# Reading a minibinder interface, mutant by mutant

The target is the reductase component of FADH(2)-dependent resorcinol hydroxylase from Rhizobium sp.: MTSALFGLNNLAPEGVGQNFRTTMRRFPATVTVITACATGDQRDHGMTVTAVTSVSMEPPSLLVCLNNRTFLHELLLCRPDFIVNVLTQDQIALSDAFSGKVSPEERFRNGEWQRHDNGVLYLPTAHAAIACRRVAAMPYGTHTVFIGQVVSADVSETTRPLLYENAQYCAASPAGLSA

The starting design is a minibinder of 63 residues: MYKVMGFAKTDDPDFDDDGLDDGYGMVDEKIVKTKKEAKEYVEYLKEKYKDDKAGETLVIYIS

This is the structural model for those sequences.
């Protein structure tokens, strides 16, 4: 059994995927709902997404990383406009609805959604709304990284973002204070 | 050209890294040349999944 001693690449095969999943689940993430619209504004879609991060400030840009099997992935390949709706701590029910608790066709039913100038629904009550145009897409493995150039961004100064860690919704506290 | 896509609720633990995503994944797709063919494929998908657990949540898009 010398491969376990000398083959560092062989130390990875069994259990690496599960260890990585466990690791990423403990990586606190801001909860968003990303919205887009199919051709002609007839098919609004949204899904809960945590894989969002900033990229460049010149131009202002972010990325979203989407599973290739999702409908949002298909929409962003065909249409460049999307909106990142950063949820507040009071919007857990929206996160649940857009992460599979409600069928895609029923998700927008009771929301306070409004139509952005780009034709995409957005949530004016969100912690933040970031309207984007997709300018690049890079498929890798099971996912595609989409680069969005930011065309407008609004953030509430009176709300706090919803977080998710280890299968639990949570909120951040300032570092160094007793919880 | 028309792309017909079927999506269904998934319990695949590898679908999302942190347990939050759409909850629905593509189970079938086909590109066809005419709208008639697209509608025929929609009916085919409904029949294909009618006795499958995926059929309970199946949502079909044409683009």
């Amino acid at each position: 059994m010398t491969s376990a001693l000398f083959g560092l690449n062989n130390l990875a095969p069994e259990g690496v995927g599960q260890n990585f999943r466990t690791t990423m689940r403990r990586f606190p993430a801001t909860v968003t709902v990303i919205t887009a619209c199919a051709t002609g504004d007839q098919r609004d879609h949204g899904m809960t997404v945590t894989a969002v991060t900033s990229v460049s400030m010149e131009p202002p840009s972010l990325l979203v990383c989407l599973n290739n099997r999702t409908f949002l992935h298909e929409l962003l390949l065909c249409r460049p406009d999307f909106i990142v709706n950063v949820l507040t701590q009071d919007q857990i029910a929206l996160s649940d609805a857009f992460s599979g608790k409600v069928s895609p066709e029923e998700r927008f039913r009771n929301g306070e959604w409004q139509r952005h100038d780009n034709g995409v629904l957005y949530l004016p009550t969100a912690h933040a709304a970031i309207a984007c145009r997709r300018v690049a897409a890079m498929p890798y493995g099971t996912h595609t990284v989409f680069i969005g150039q930011v065309v407008s961004a609004d953030v509430s100064e009176t709300t706090r973002p919803l977080l998710y860690e280890n299968a639990q919704y949570c909120a951040a506290s300032p570092a160094g204070l007793s919880a | 050209m028309y792309k017909v896509m079927g999506f269904a609720k998934t319990d695949d633990p590898d679908f999302d890294d942190d347990g939050l995503d759409d909850g629905y994944g593509m189970v079938d797709e086909k590109i066809v040349k005419t709208k008639k063919e697209a509608k025929e494929y929609v009916e085919y998908l409904k029949e294909k999944y009618k006795d499958d657990k995926a059929g309970e949540t199946l949502v079909i898009y044409i683009s």

The binder's three strands lie against a site that includes target Arg69, Phe71, Glu74 and Pro104. Its long, acidic loop sets Leu20 among target Val31, Thr48, Thr50, Tyr164 and Tyr169, and pairs Asp22 with target Arg107.

All structures and binding effects here are computed rather than measured, and may be mistaken. Each mutant is made from the running best and compared with it.

## 1. Tyr24→Gln

Q: What does Tyr24→Gln do in the binder's second strand?

A: Predicted binding is far weaker. Tyrosine rests against target Gly100, Ser103 and Pro104, whereas glutamine only grazes the surface. The binder shifts, and its Lys3 loses a salt bridge to target Glu74. The broad ring probably helps seat the sheet, and it stays.

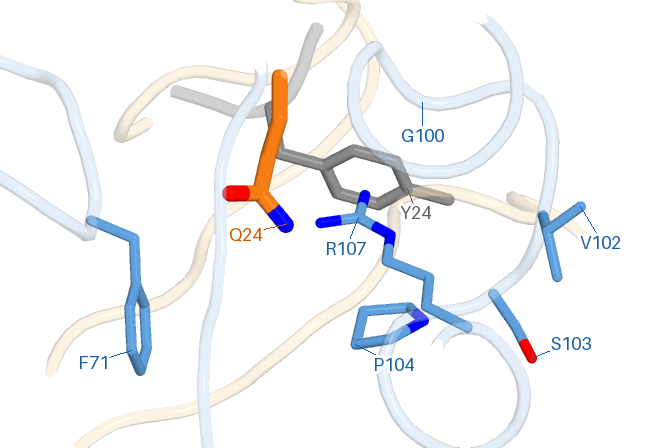
Tyr24→Gln, with the old side chain in gray, the new one in orange and target residues, including Gly100, Ser103 and Pro104, in blue. Here and below, any dashes link polar atoms that lie close in one sampled model; the discussion ignores those that don't recur across predictions.

## 2. Pro13→Leu

Q: How does the binder's long loop respond to Pro13→Leu?

A: The calculation disfavors it. Proline hardly reaches target Arg21. Leucine packs against target Arg69, but binder Phe15 gives up its own packing there and on target Asn67. The new contact may come at the expense of a better loop arrangement.

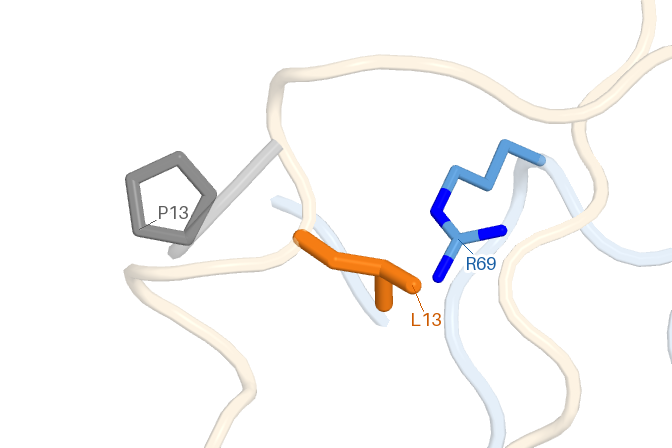
Pro13→Leu beside target Arg69.

## 3. Gly25→Ala

Q: What comes of Gly25→Ala in the second strand?

A: Predicted binding is stronger, and this mutant becomes the running best. Glycine only brushes target Arg69, while alanine's methyl group packs against it, though binder Tyr24 loses its contact with target Gly100. Alanine also restricts the backbone more than glycine does, which may steady the strand.

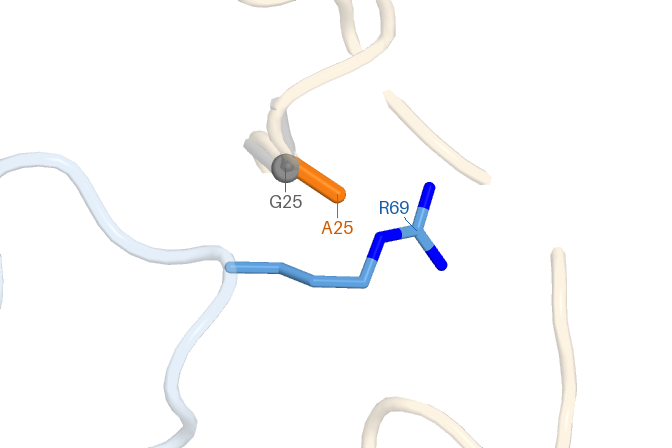
Gly25→Ala with target Arg69.

## 4. Pro13→Gln

Q: How does a polar replacement, Pro13→Gln, fare in the loop?

A: It is expected to reduce affinity. In the running best, the proline backbone hydrogen-bonds to target Arg21. Glutamine makes no lasting contact, and binder Phe15 again comes off target Asn67. With both replacements disfavored, proline's rigidity seems useful in shaping the loop.

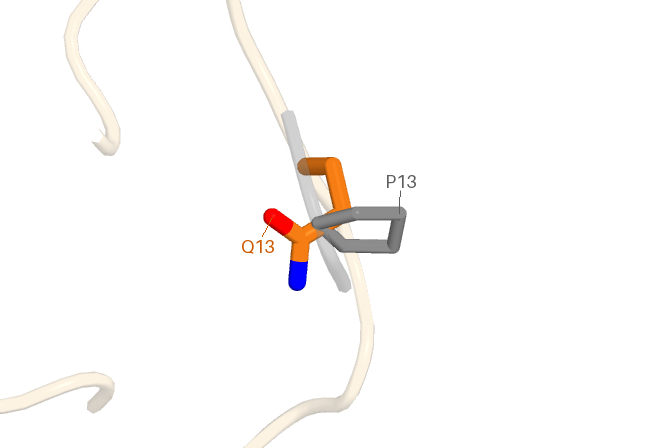
Pro13→Gln, with no target residue near enough to draw.

## 5. Asp16→Glu, Asp21→Gly and Ile62→Thr

Q: What if the loop takes Asp16→Glu and Asp21→Gly, and the third strand Ile62→Thr?

A: Predicted binding is about the same, so the running best stands. Binder position 16 loses its salt bridge to target Arg25 and its backbone hydrogen bonds, while Gly21 and Thr62 only skim the target. Fresh packing elsewhere, such as binder Val59 on target Pro104, may compensate.

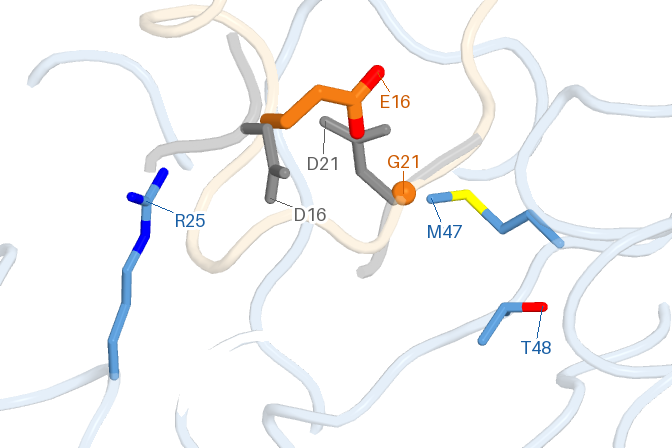
Asp21→Gly and Asp16→Glu with target Arg25, Met47 and Thr48.

## 6. Gly23→Asn

Q: Does Gly23→Asn, at the end of the loop, make a difference?

A: Expected affinity hardly moves, and glycine stays. A glancing contact becomes a backbone hydrogen bond with target Ser99, but neighboring binder Asp22 loses its backbone bonds to target Gly100 and Arg107. This looks like an even trade.

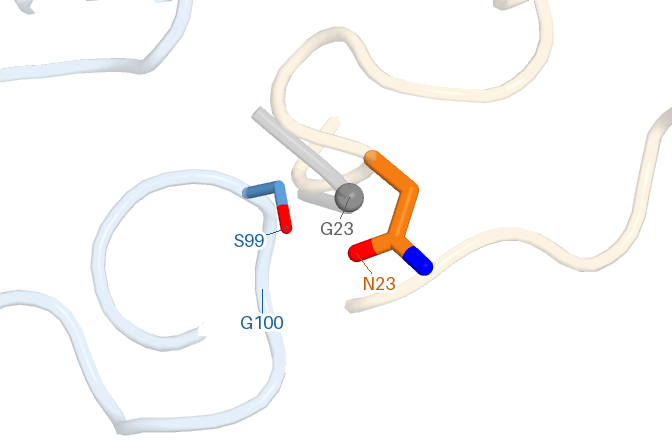
Gly23→Asn near target Ser99 and Gly100.

## 7. Lys9→Tyr, Ala25→Gly and Tyr61→Arg

Q: What happens with a mutation in each strand: Lys9→Tyr, Ala25→Gly and Tyr61→Arg?

A: The set is predicted to diminish binding greatly. Beforehand, binder Lys9 hydrogen-bonds to the backbone of target Gly100, Ala25 rests on target Arg69, and Tyr61 lies against target Arg43 and Phe71. The mutant cannot be placed reliably, so its contacts cannot tell us which change matters most.

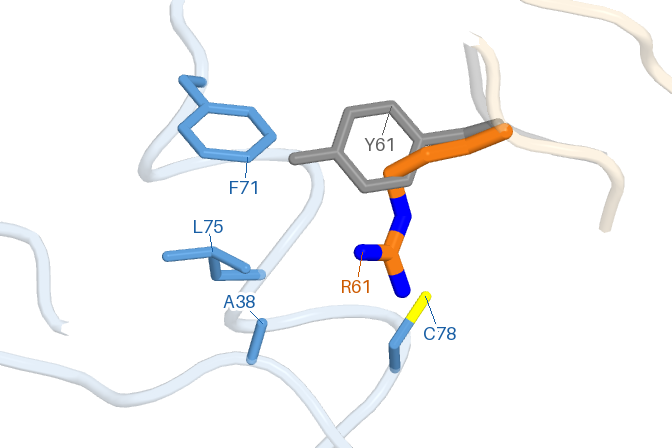
Tyr61→Arg, with the old binder laid onto the new pose, near target Ala38, Phe71, Leu75 and Cys78.

## 8. Phe15→Asp, Val59→Ala and Tyr61→Arg

Q: How about Phe15→Asp in the loop, with Val59→Ala and Tyr61→Arg in the third strand?

A: The calculation strongly disfavors this mutant and finds no dependable binding position. In the running best, Phe15 packs against target Asn67 and Thr70, Val59 against target Glu105, and Tyr61 against target Arg43 and Phe71. Removing so much nonpolar surface at once is a plausible cause.

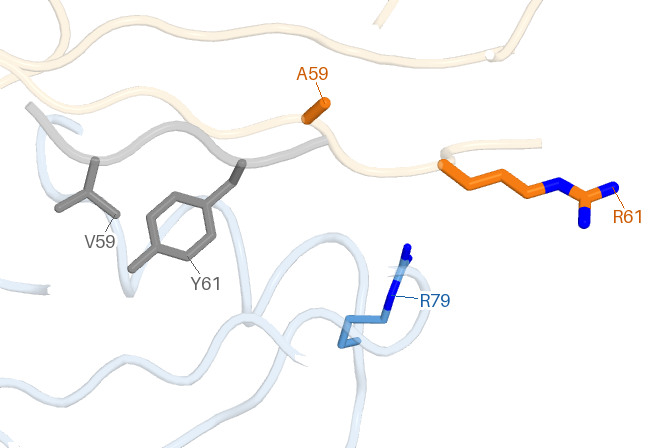
Tyr61→Arg and Val59→Ala with target Arg79, the old binder superimposed on the new pose.

## 9. Tyr61→Arg

Q: What does Tyr61→Arg do alone?

A: Predicted binding is essentially unchanged, and tyrosine is kept. Arginine preserves the packing on target Arg43 and Phe71, and a salt bridge to target Glu105 may offset its closeness to the positive Arg43. This mutation by itself therefore does not account for the previous two results.

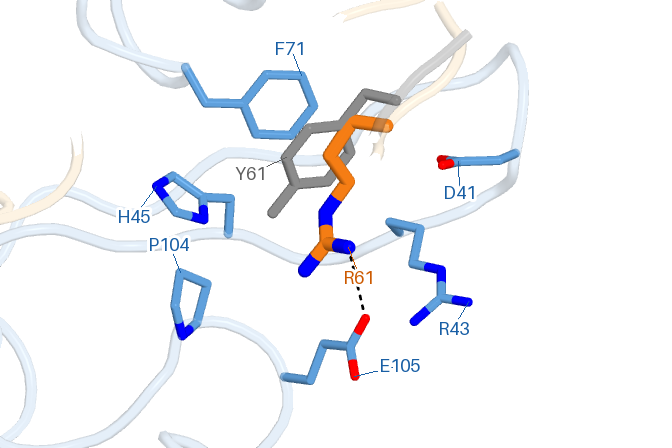
Tyr61→Arg among target residues including Arg43, Phe71 and Glu105.

## 10. Asp21→Gly, Tyr24→Asn and Tyr61→Arg

Q: And if Asp21→Gly and Tyr24→Asn accompany Tyr61→Arg?

A: Predicted binding is weaker, and the set is dropped. The binder moves: Asn24 lacks the ring's packing on target Ser103 and Pro104, Arg61 holds no steady contact, and position 21 remains marginal. This fits the earlier sign that Tyr24 matters, although the combination does not isolate it.

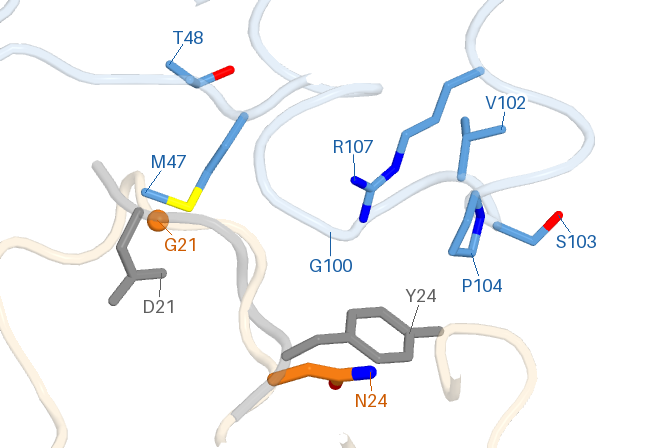
Tyr24→Asn and Asp21→Gly with target residues including Met47, Thr48, Ser103 and Pro104.

## 11. Asp18→Asn, Asp21→Gly and Ser63→Leu

Q: What follows from Asp18→Asn and Asp21→Gly in the loop, plus Ser63→Leu at the binder's C-terminus?

A: They are expected to enhance affinity, and all three enter the running best. Asn18 turns a faint contact into a hydrogen bond with target Thr50 and packs against target Arg25, while Gly21 still scarcely meets the target. Where serine had no stable contact, Leu63 lies on target Phe71, Glu74 and Leu75, a largely nonpolar patch suited to leucine. The individual contributions are not separated here.

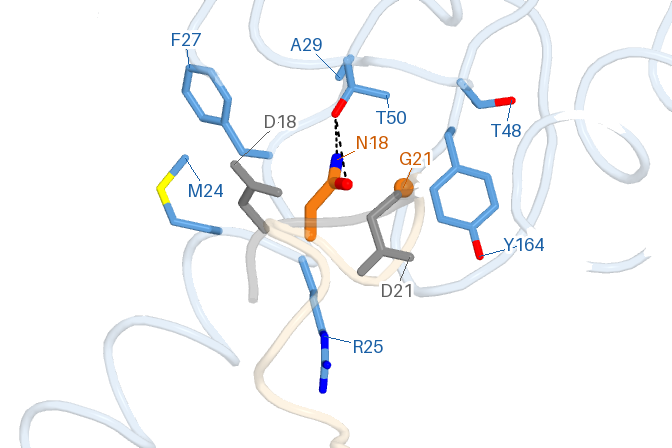
Asp18→Asn and Asp21→Gly with target residues including Arg25, Thr48 and Thr50.

## 12. Asn18→Asp

Q: What does restoring the loop's charge at position 18, with Asn18→Asp, do?

A: The calculation has no real preference, so Asn18 remains. Aspartate is similar in shape and makes the same contacts with target Arg25 and Thr50. The preceding gain thus seems to rest on Gly21, Leu63 or both.

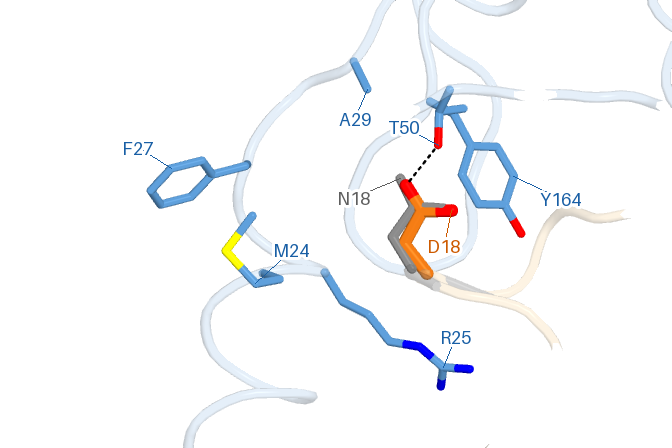
Asn18→Asp near target Met24, Arg25 and Thr50.

## 13. Val27→Ile

Q: How does Val27→Ile play out in the second strand?

A: It is predicted to boost binding slightly and is carried forward. Valine has no persistent contact, whereas the longer isoleucine just reaches target Arg69. Binder Leu63 also picks up target Cys78. Both valine and isoleucine suit a strand, so the small gain may reflect a subtly closer fit.

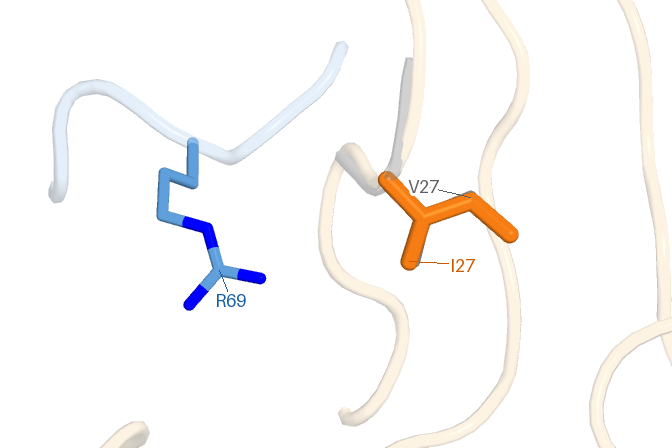
Val27→Ile beside target Arg69.

## 14. Tyr61→Arg

Q: How does Tyr61→Arg behave now that binder Leu63 is nearby?

A: Expected affinity is about level, and tyrosine again stays. Arginine keeps the packing on target Phe71 but not on Arg43, whose like charge remains close. New contacts elsewhere, including a backbone hydrogen bond from binder Ile62 to target Gln42, may balance that.

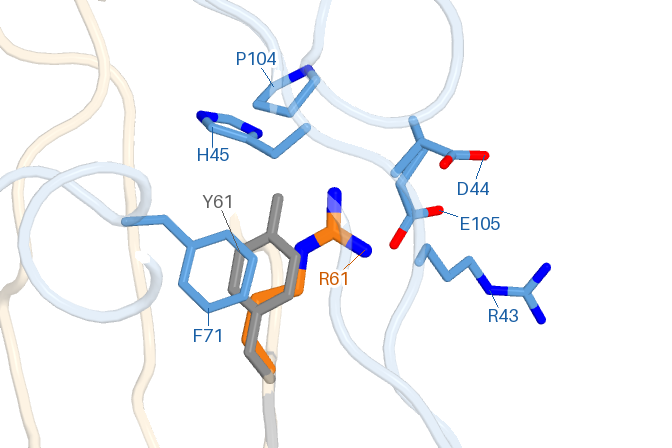
Tyr61→Arg with target residues including Arg43, His45 and Phe71.

## 15. Met26→Ala

Q: What is the effect of Met26→Ala in the second strand?

A: It is predicted to diminish binding, so methionine is retained. Alanine keeps the backbone hydrogen bonds and packing with target Arg69 but falls short of target Glu74. Binder Leu63 also loses that glutamate, and binder Met5 loses target Phe71. The long side chain appears to support a shared cluster of contacts.

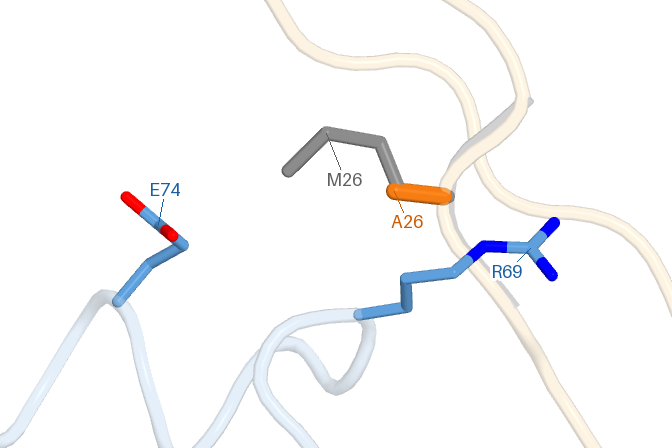
Met26→Ala with target Arg69 and Glu74.

## 16. Asp16→Gln, Val42→Ala and Ile62→Thr

Q: What about Asp16→Gln in the loop, Val42→Ala in the helix and Ile62→Thr in the third strand?

A: Predicted binding changes little, and none is adopted. Gln16 gains a hydrogen bond to the backbone of target Ser99, the Thr62 backbone gains one to target Gln42, and binder position 42 stays out of contact. Losses such as binder Leu20's packing on target Tyr169 may cancel these additions.

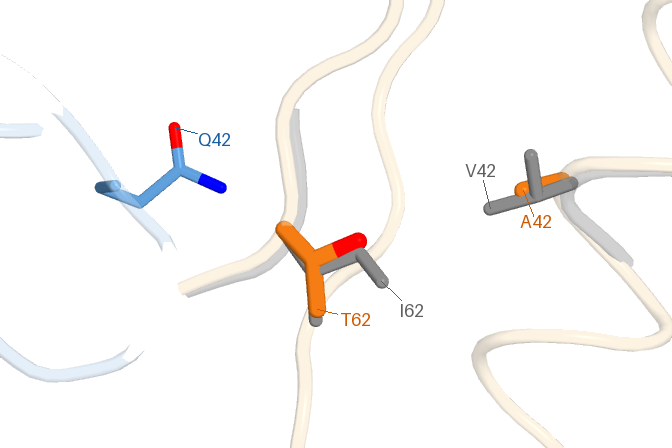
Binder Ile62→Thr and Val42→Ala with target Gln42.

## 17. Met5→Val, Tyr41→Arg and Val42→Ala

Q: Where does Met5→Val in the first strand lead, with Tyr41→Arg and Val42→Ala in the helix?

A: The calculation disfavors the combination. Methionine spans target Phe71 and Glu74, but valine reaches only Phe71, and binder Leu63 comes away from target Glu74, Leu75 and Cys78. Thinner packing could explain the result, though the helix mutations, which make no steady target contact, might act through the fold.

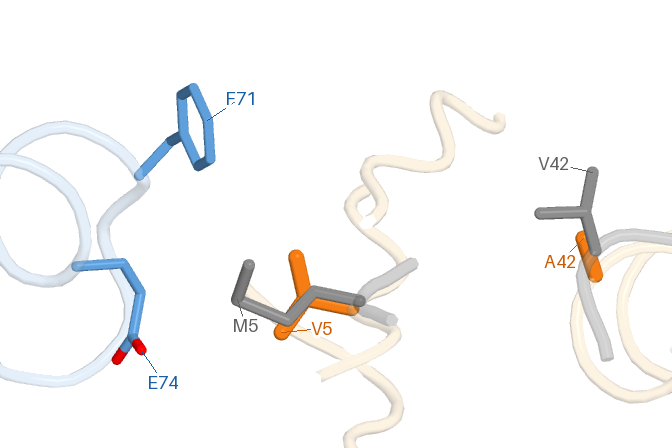
Met5→Val and Val42→Ala with target Phe71 and Glu74.

## What this target wants from a binder

The best design overall is mutant 13: MYKVMGFAKTDDPDFDDNGLGDGYAMIDEKIVKTKKEAKEYVEYLKEKYKDDKAGETLVIYIL

It carries Asp18→Asn, Asp21→Gly, Gly25→Ala, Val27→Ile and Ser63→Leu. Its predicted binding is far stronger than the starting design's, and its interface is modelled with confidence.

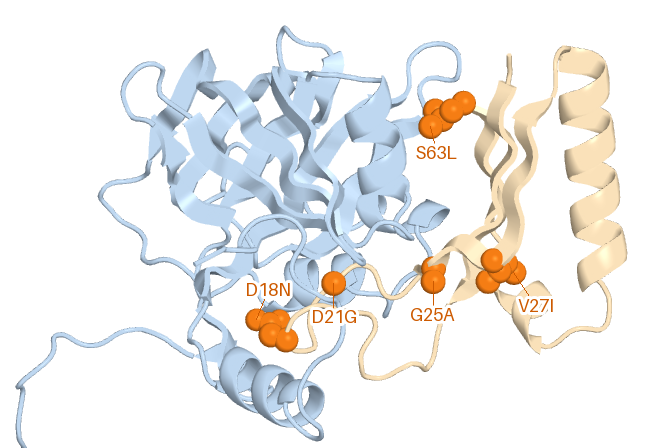
The final complex, with the target in pale blue, the binder in pale orange and side chains that differ from the start as orange spheres.

The predictions favor generous nonpolar cover for target Phe71, Glu74, Leu75 and Cys78, supplied together by binder Met5, Phe7, Met26 and Leu63. They also favor tyrosine at binder position 24 against target Ser103 and Pro104, alanine over glycine at 25 against target Arg69 and, slightly, isoleucine at 27.

In the loop, the calculation prefers proline at 13. Binder Phe15 and Leu20 provide packing, and Asp22 pairs with target Arg107, much as binder Lys3 in the sheet pairs with target Glu74. These roles rest on modelled contacts, since none of the four is changed alone.

There is predicted latitude for asparagine or aspartate at binder position 18, glycine or asparagine at 23, and tyrosine or arginine at 61. The predictions argue against replacing Pro13, swapping the Tyr24 ring for a small amide or trimming Met26, and they give little reward for new hydrogen bonds that come at the cost of existing contacts.